Designing an antibody Fv against subtilisin inhibitor 1

The target is subtilisin inhibitor 1 from Solanoideae: MESEKCQCSQYQQYKYNEKSPKTWPELVGLLGDEAAKVIQAEIPNLQIIQIIHPPWALTQDLRDSRVRILVDRFNRVSMPPSIG

The starting Fv, numbered sequentially along each chain, is: VH: QVQLVQSGAEVKKPGASVKVSCKAFGYTFTRFFIHWVRQAPGQGLEWVGWIETRFGFTNYAQKFQGRVTMTRDTSISTAYMELSRLRSDDTAVYYCARKGKDGFWLAIWGQGTMVTVSS VL: DIQMTQSPSSVSASVGDRVTIACRASESIDEYLNWYQQRPGKAPQLLIYAASNLQSGVPSRFSGSGSGTDFTLTINSLQPEDFATYYCQQNFDTTLTFGGGTKLEIK

Predicted structure:
């Protein structure tokens, strides 16, 4: 049924969409740990979930196996978490 | 060679709006927040807000809520700050600034844009 | 909002003097305090981050200290180029707040 399938189709399971990467707007305002549990449950094979406290010292790389959860000084999610 | 270059000076009437631009050079624009800071003549520095440039999320100082809008165009590596319902006490130099690669401080500043609000 | 109070508002000093500028936060900000120098007509320049770390290219005569609510910028042996206005700024929260500034003038 799939004759155009290239031999590298297995690479597609790891790609995140750089133009429309996954985000979690609904988690804004939750405690960082609660947000982390939701994300891990949604993506069980996610390699890295980080809770980042102010002043948000972020490395400049993008990774498709990571979510960084930026929290405020009260440990609440400050902006939508995203893959990257 | 990292650089932020801002649009030119503006003269506005009270009640108008102004939109200041800040074009980034020499780095990946979507990897750093852009902060906006203003300074009225003879006065101190006042933080207006930041924009997270990849997704466009913003955070504004409370006194500017409802009057400021920060946007960006990632295709031309440019951030914008629009301030509406201008008053004479909005007369200031408006700076864009970015954190340094190695921390949480504003190490890279634009040259500033003078906005004068007068009748 | 975390308020930042600088003192004094101005200082007169001579080349070679040692000057100390204070900054106080309205609540603990740990070490998330930065210092900026601004010369007339110029954009601010970062001097010190995280209370005590010198930004690249900043002369060693500048030093910062403090944590919690009380912070100090010290300039040992003033040079002619050090006459400027100095600002502290907190980045402990998701918003930023600057102190009112300290103008350092030649005596």
């Amino acid at each position: 049924m799939e004759s155009e399938k290239c031999q590298c189709s297995q690479y597609q399971q790891y790609k995140y969409n750089e133009k429309s990467p996954k985000t979690w707007p609904e988690l804004v305002g939750l405690l960082g740990d609660e947000a982390a549990k939701v994300i891990q449950a949604e993506i069980p094979n996610l390699q890295i979930i980080q809770i980042i406290h102010p002043p948000w010292a972020l490395t400049q790389d993008l990774r498709d196996s990571r979510v960084r959860i930026l929290v405020d000084r009260f440990n609440r999610v400050s902006m939508p978490p995203s893959i990257g | 060679q990292v650089q932020l270059v801002q649009s030119g000076a503006e003269v506005k009437k009270p009640g108008a709006s102004v939109k200041v631009s800040c074009k980034a050079f020499g780095y990946t624009f979507t990897r750093f927040f852009i902060h906006w800071v203003r300074q009225a003549p003879g006065q101190g520095l006042e933080w207006v807000g930041w924009i997270e440039t990849r997704f466009g999320f913003t955070n504004y100082a409370q006194k500017f809520q409802g009057r400021v809008t920060m946007t960006r165009d990632t295709s031309i590596s440019t951030a914008y700050m629009e301030l509406s319902r201008l008053r004479s006490d909005d007369t200031a130099v408006y700076y864009c600034a970015r954190k340094g690669k190695d921390g949480f401080w504003l190490a890279i500043w634009g040259q500033g844009t003078m906005v004068t609000v007068s009748s | 909002d975390i308020q930042m109070t600088q003192s004094p508002s101005s200082v007169s000093a001579s080349v070679g003097d040692r000057v100390t500028i204070a900054c106080r936060a309205s609540e603990s900000i740990d070490e998330y305090l930065n210092w900026y120098q601004q010369r007339p007509g110029k954009a601010p320049q970062l001097l010190i981050y995280a209370a005590s770390n010198l930004q690249s290219g900043v002369p060693s005569r500048f030093s910062g200290s403090g944590s919690g609510t009380d912070f100090t910028l010290t300039i040992n042996s003033l040079q002619p180029e050090d006459f400027a206005t100095y600002y502290c700024q907190q980045n402990f929260d998701t918003t930023l707040t600057f102190g009112g500034g300290t103008k350092l003038e030649i005596k």

All structures and binding effects described here are computed predictions, not laboratory measurements.

Does changing heavy-chain arginine 31 to asparagine and phenylalanine 57 to tyrosine tend to improve or spoil binding? It is predicted to spoil it badly. Heavy-chain Arg31 hydrogen-bonds to the backbone of target Gln60 and touches target Leu62, while heavy-chain Phe57 rests on target Met79 and Pro80. The variant cannot be placed reliably, so neither replacement can be singled out.

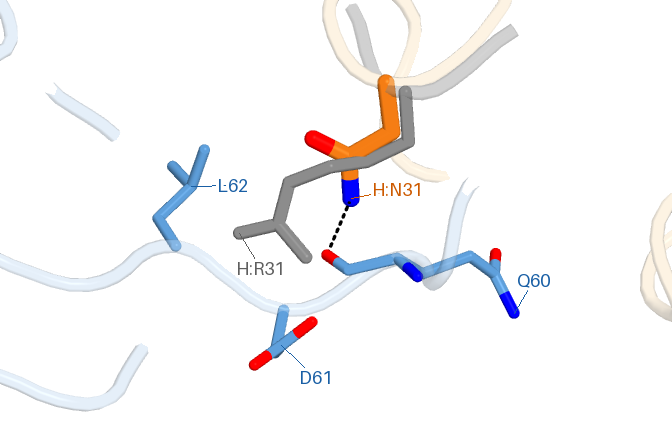
Heavy-chain arginine 31 to asparagine, with the old side chain gray, the new one orange, and target Gln60, Asp61 and Leu62 blue. Only one of the repeated predictions is pictured each time, with dashes for its possible hydrogen bonds; the discussion ignores those that don't recur across predictions.

Does changing heavy-chain glutamate 52 to phenylalanine and arginine 54 to tyrosine leave binding intact? No, predicted binding is severely impaired. Heavy-chain Glu52 lies against target Met79, and heavy-chain Arg54 hydrogen-bonds to the backbone of target Ile83. Two rings may fit poorly where flexible, charged side chains sit, though their placement is uncertain.

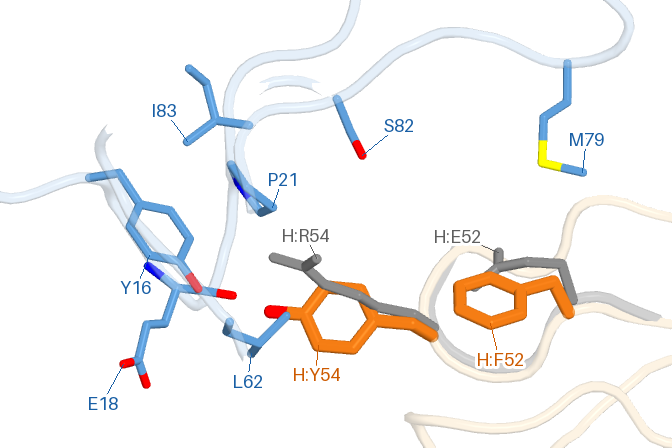
Heavy-chain glutamate 52 to phenylalanine and arginine 54 to tyrosine, overlaid on the reference pose near target Met79 and Ile83.

Does changing light-chain phenylalanine 92 and threonine 94 both to tyrosine give better affinity than the reference, the best design so far? No, predicted affinity is poorer. Light-chain Phe92 contacts target Arg73, and light-chain Thr94 meets target Trp56 and Asp72. No dependable structure emerges, but crowding at position 94 is plausible.

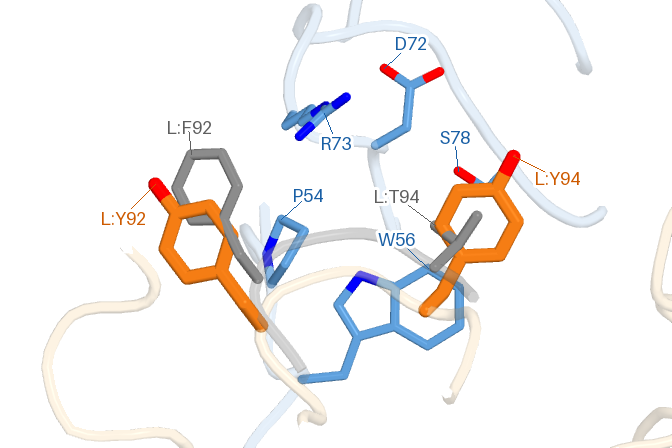
Light-chain phenylalanine 92 and threonine 94 to tyrosine, near target Trp56, Asp72 and Arg73.

Does changing heavy-chain phenylalanine 57 to tyrosine and light-chain threonine 94 to valine help or hurt? It helps predicted binding, and both replacements enter the reference. Each position keeps its target partners, although heavy-chain Arg54 loses touch with target Leu62. Valine swaps threonine's hydroxyl for a methyl, which may suit the ring of target Trp56, but either replacement could supply the gain.

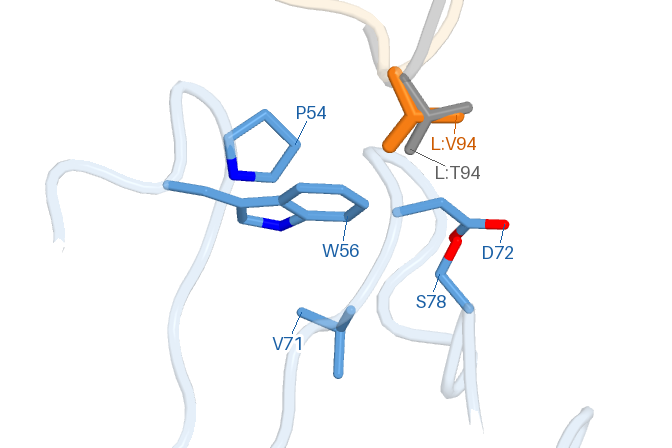
Light-chain threonine 94 to valine, near target Trp56 and Asp72.

Does binding survive changing heavy-chain arginine 31 to lysine? No, modelled binding falls sharply. Lysine keeps the positive charge and the backbone hydrogen bond to target Gln60, but leans on that residue instead of target Leu62. Arginine's longer reach and flat guanidinium group may matter more than charge alone.

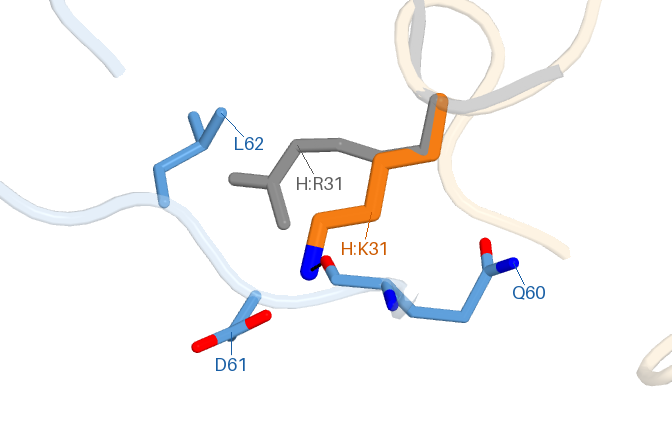
Heavy-chain arginine 31 to lysine, near target Gln60 and Leu62.

Does changing light-chain aspartate 93 to lysine raise affinity above the reference? No, computed affinity is far poorer. Light-chain Asp93 forms a salt bridge with target Arg73. The variant has no trustworthy pose, but reversing the charge probably turns attraction into repulsion.

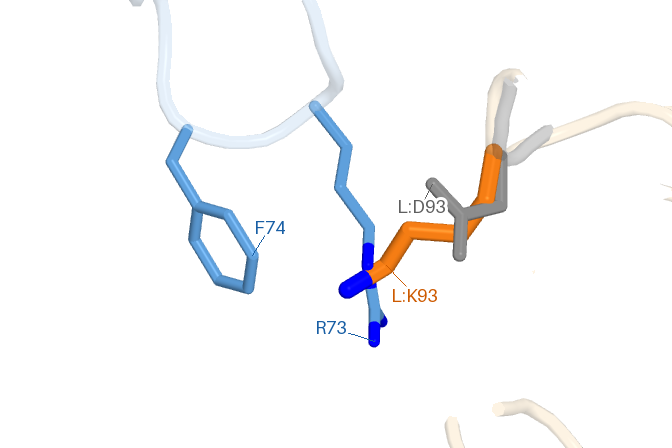
Light-chain aspartate 93 to lysine, overlaid on the reference pose near target Arg73 and Phe74.

Does changing heavy-chain phenylalanine 55 to isoleucine and light-chain aspartate 93 to leucine improve or spoil binding? It is expected to spoil it greatly. Heavy-chain Phe55 covers target Pro21, Thr23 and Ser82, and the new contacts are uncertain. Leucine, like lysine, cannot form the salt bridge to target Arg73, making it a likely but unproven cause.

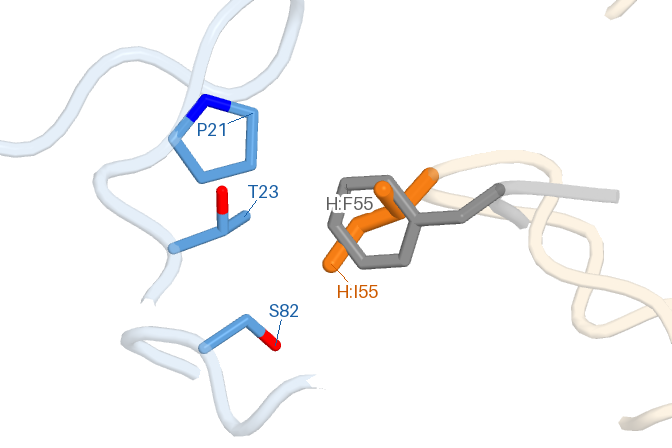
Heavy-chain phenylalanine 55 to isoleucine, near target Pro21, Thr23 and Ser82.

Is binding preserved on changing heavy-chain tyrosine 57 to histidine? No, it is predicted to be much weaker. Histidine still meets target Met79 and Pro80. Elsewhere, heavy-chain Trp50 loses target Met79 while heavy-chain Arg54 regains target Leu62. A smaller, more polar ring may cover this nonpolar patch less well.

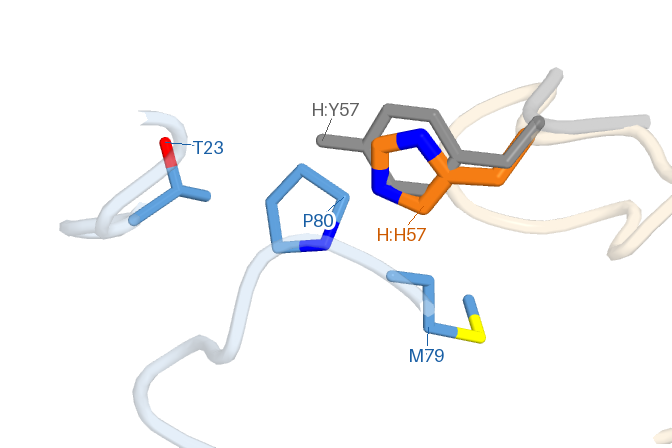
Heavy-chain tyrosine 57 to histidine, near target Met79 and Pro80.

Does changing heavy-chain arginine 54 to lysine and light-chain valine 94 to isoleucine give better affinity? No, modelled affinity is far poorer. Lysine trades the backbone hydrogen bond at target Ile83 for a bond to target Tyr16. Isoleucine keeps valine's partners and adds target Pro54. Either the redirected bond or the added bulk could be responsible.

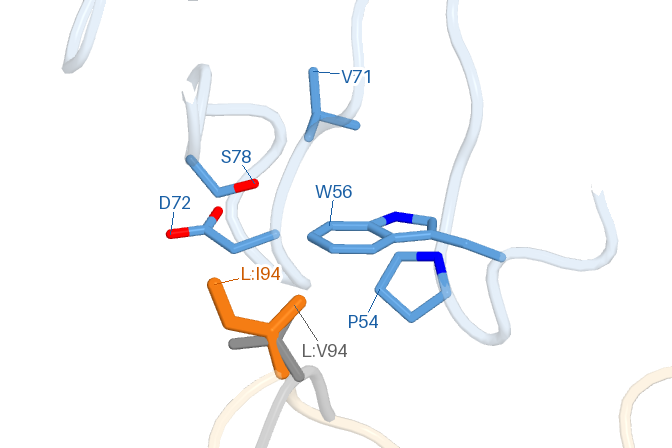
Light-chain valine 94 to isoleucine, near target Pro54, Trp56 and Asp72.

Does changing heavy-chain tyrosine 57 to valine strengthen or weaken binding? It greatly weakens predicted binding, leaving no reliable complex. Short, branched valine probably cannot span target Met79 and Pro80 as the tyrosine ring does, suggesting that nonpolar character alone is insufficient.

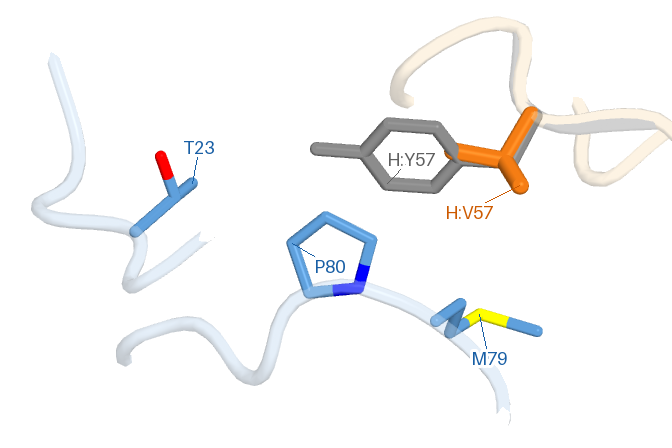
Heavy-chain tyrosine 57 to valine, overlaid on the reference pose near target Met79 and Pro80.

Does changing heavy-chain phenylalanine 55 to isoleucine and phenylalanine 104 to proline leave binding intact? Yes, predicted binding improves, and this variant becomes the reference. Heavy-chain Ile55 retains only target Pro21, but heavy-chain Pro104 settles against target Pro55, whereas the reference's phenylalanine has no consistent partner. Heavy-chain Arg31 gains a salt bridge to target Glu18, and heavy-chain Arg54 reaches target Leu62 and hydrogen-bonds to target Ser82, although heavy-chain Trp50 loses target Met79. Proline may stiffen its loop and isoleucine may allow a closer approach, but their contributions cannot be separated.

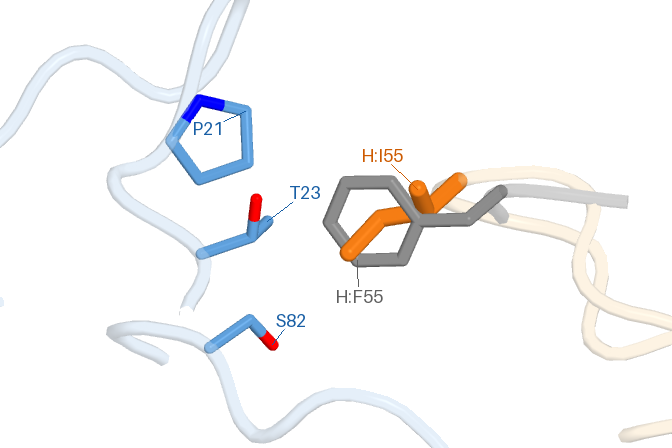
Heavy-chain phenylalanine 55 to isoleucine, near target Pro21, Thr23 and Ser82.

Does changing heavy-chain arginine 31 to lysine give better affinity in this new reference? No, predicted affinity is poorer. The backbone bond to target Gln60 persists, but the salt bridge to target Glu18 and the contact with target Leu62 disappear. Again, arginine's shape appears to matter.

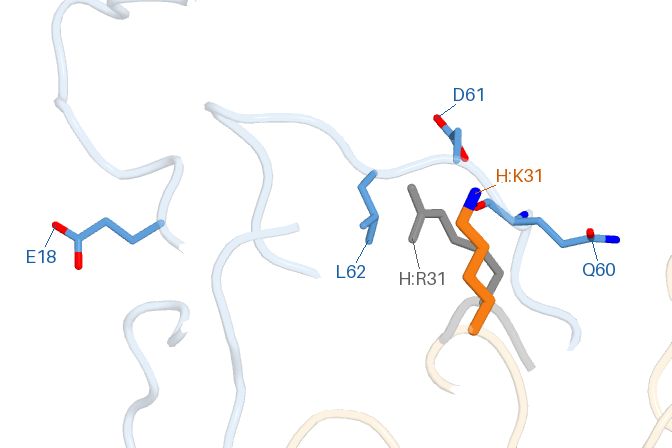
Heavy-chain arginine 31 to lysine, near target Glu18, Gln60 and Leu62.

Does changing heavy-chain tyrosine 57 to methionine and light-chain phenylalanine 92 to isoleucine help or hurt? It hurts computed binding. Methionine keeps target Met79 and Pro80, and heavy-chain Trp50 regains target Met79, but isoleucine only grazes target Pro54 and Arg73. Aromatic faces pair well with arginine, so losing light-chain Phe92 may be costly, though the other lost ring could matter too.

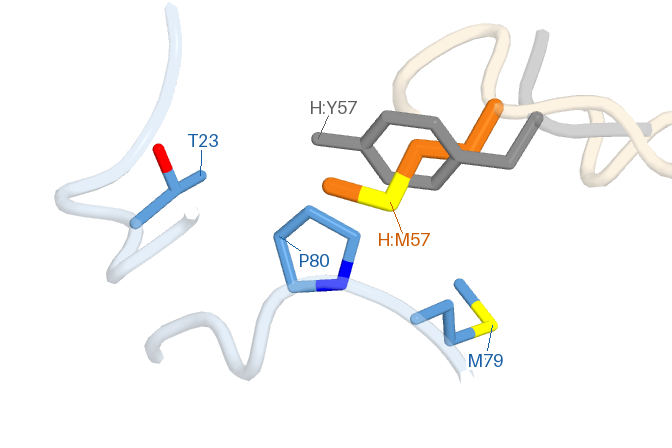
Heavy-chain tyrosine 57 to methionine, near target Met79 and Pro80.

Does binding withstand changing heavy-chain arginine 54 to leucine and light-chain valine 94 to tyrosine? No, it is predicted to suffer heavily, with no clear docking arrangement. Leucine cannot reproduce arginine's hydrogen bonds to target Ser82 and Ile83, and tyrosine may crowd target Trp56 and Asp72.

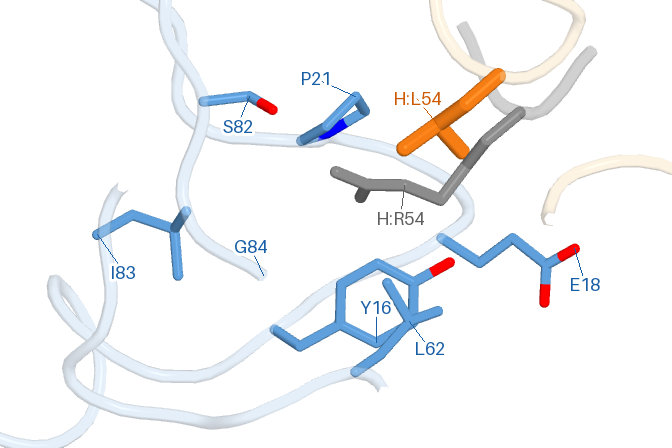
Heavy-chain arginine 54 to leucine, near target Leu62, Ser82 and Ile83.

Does changing only light-chain valine 94 to tyrosine give better affinity than the reference? No, expected affinity is far poorer, so this replacement is damaging by itself. Valine fits against target Trp56 and Asp72, whereas the tyrosine variant cannot be positioned with confidence. The space is probably too small for a ring.

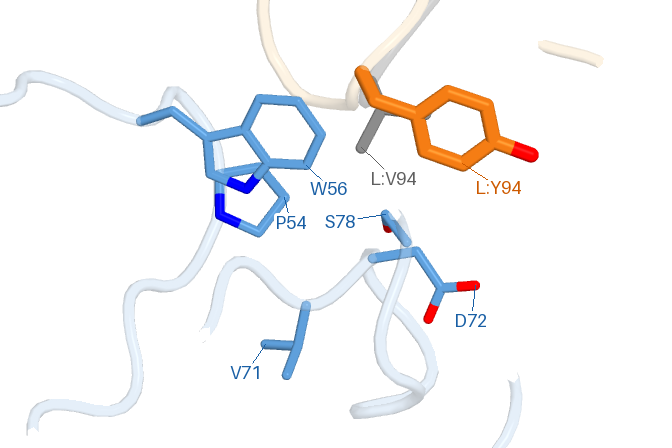
Light-chain valine 94 to tyrosine, near target Trp56 and Asp72.

Does changing light-chain asparagine 91 to glutamine improve or spoil binding? It improves predicted binding and joins the reference. Asparagine only brushes target Pro55, while glutamine, one methylene longer, rests against it. Heavy-chain Trp105 now meets that proline too, and heavy-chain Pro104 adds target Trp56 and Ala57. The extra reach seems to seat both chains around this target loop.

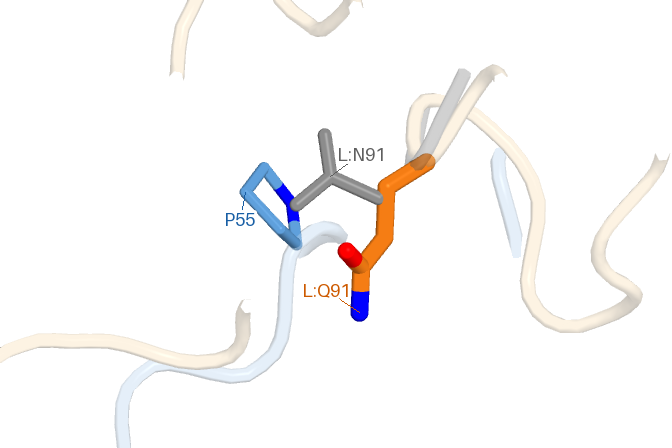
Light-chain asparagine 91 to glutamine, near target Pro55.

Does changing heavy-chain arginine 31 to lysine and glycine 103 to asparagine leave binding intact? No, modelled binding is impaired. Lysine again gives up target Glu18 and Leu62. Neither residue at heavy-chain position 103 holds a lasting contact, and heavy-chain Pro104 loses target Trp56. Lysine alone could explain the decline, so asparagine's effect is unclear.

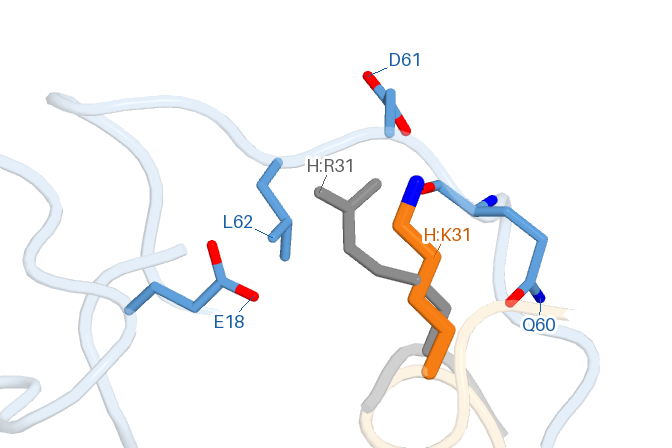
Heavy-chain arginine 31 to lysine, near target Glu18, Gln60 and Leu62.

The best design carries heavy-chain Ile55, Tyr57 and Pro104 with light-chain Gln91 and Val94. Its interface is modelled with confidence, and it is predicted to bind far better than the start: VH: QVQLVQSGAEVKKPGASVKVSCKAFGYTFTRFFIHWVRQAPGQGLEWVGWIETRIGYTNYAQKFQGRVTMTRDTSISTAYMELSRLRSDDTAVYYCARKGKDGPWLAIWGQGTMVTVSS VL: DIQMTQSPSSVSASVGDRVTIACRASESIDEYLNWYQQRPGKAPQLLIYAASNLQSGVPSRFSGSGSGTDFTLTINSLQPEDFATYYCQQQFDVTLTFGGGTKLEIK

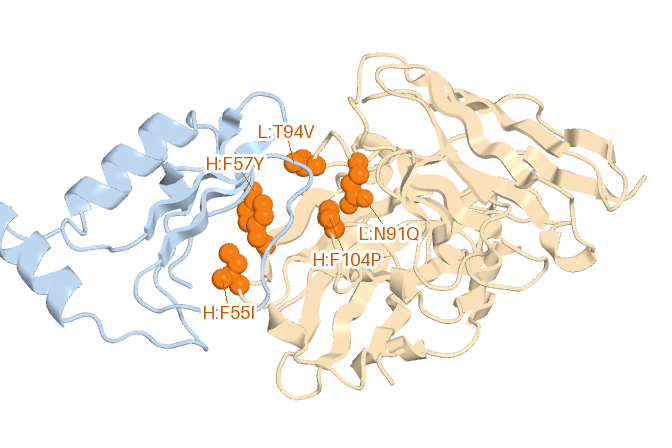
The final complex, with the target pale blue, the binder pale orange and the replaced side chains as orange spheres.

On the heavy chain, the predictions favor Arg31 for target Glu18, Gln60 and Leu62, and a large aromatic ring at position 57 over target Met79 and Pro80. They also support keeping heavy-chain Arg54 for target Ser82 and Ile83, and adopting heavy-chain Ile55 and Pro104 together, though that evidence comes only from paired replacements.

On the light chain, they favor Gln91 against target Pro55, Phe92 and negatively charged Asp93 beside target Arg73, and a compact residue such as Val94 against target Trp56. They argue against lysine at heavy-chain 31, histidine or valine at heavy-chain 57, a positive charge at light-chain 93, and bulky tyrosine at light-chain 94.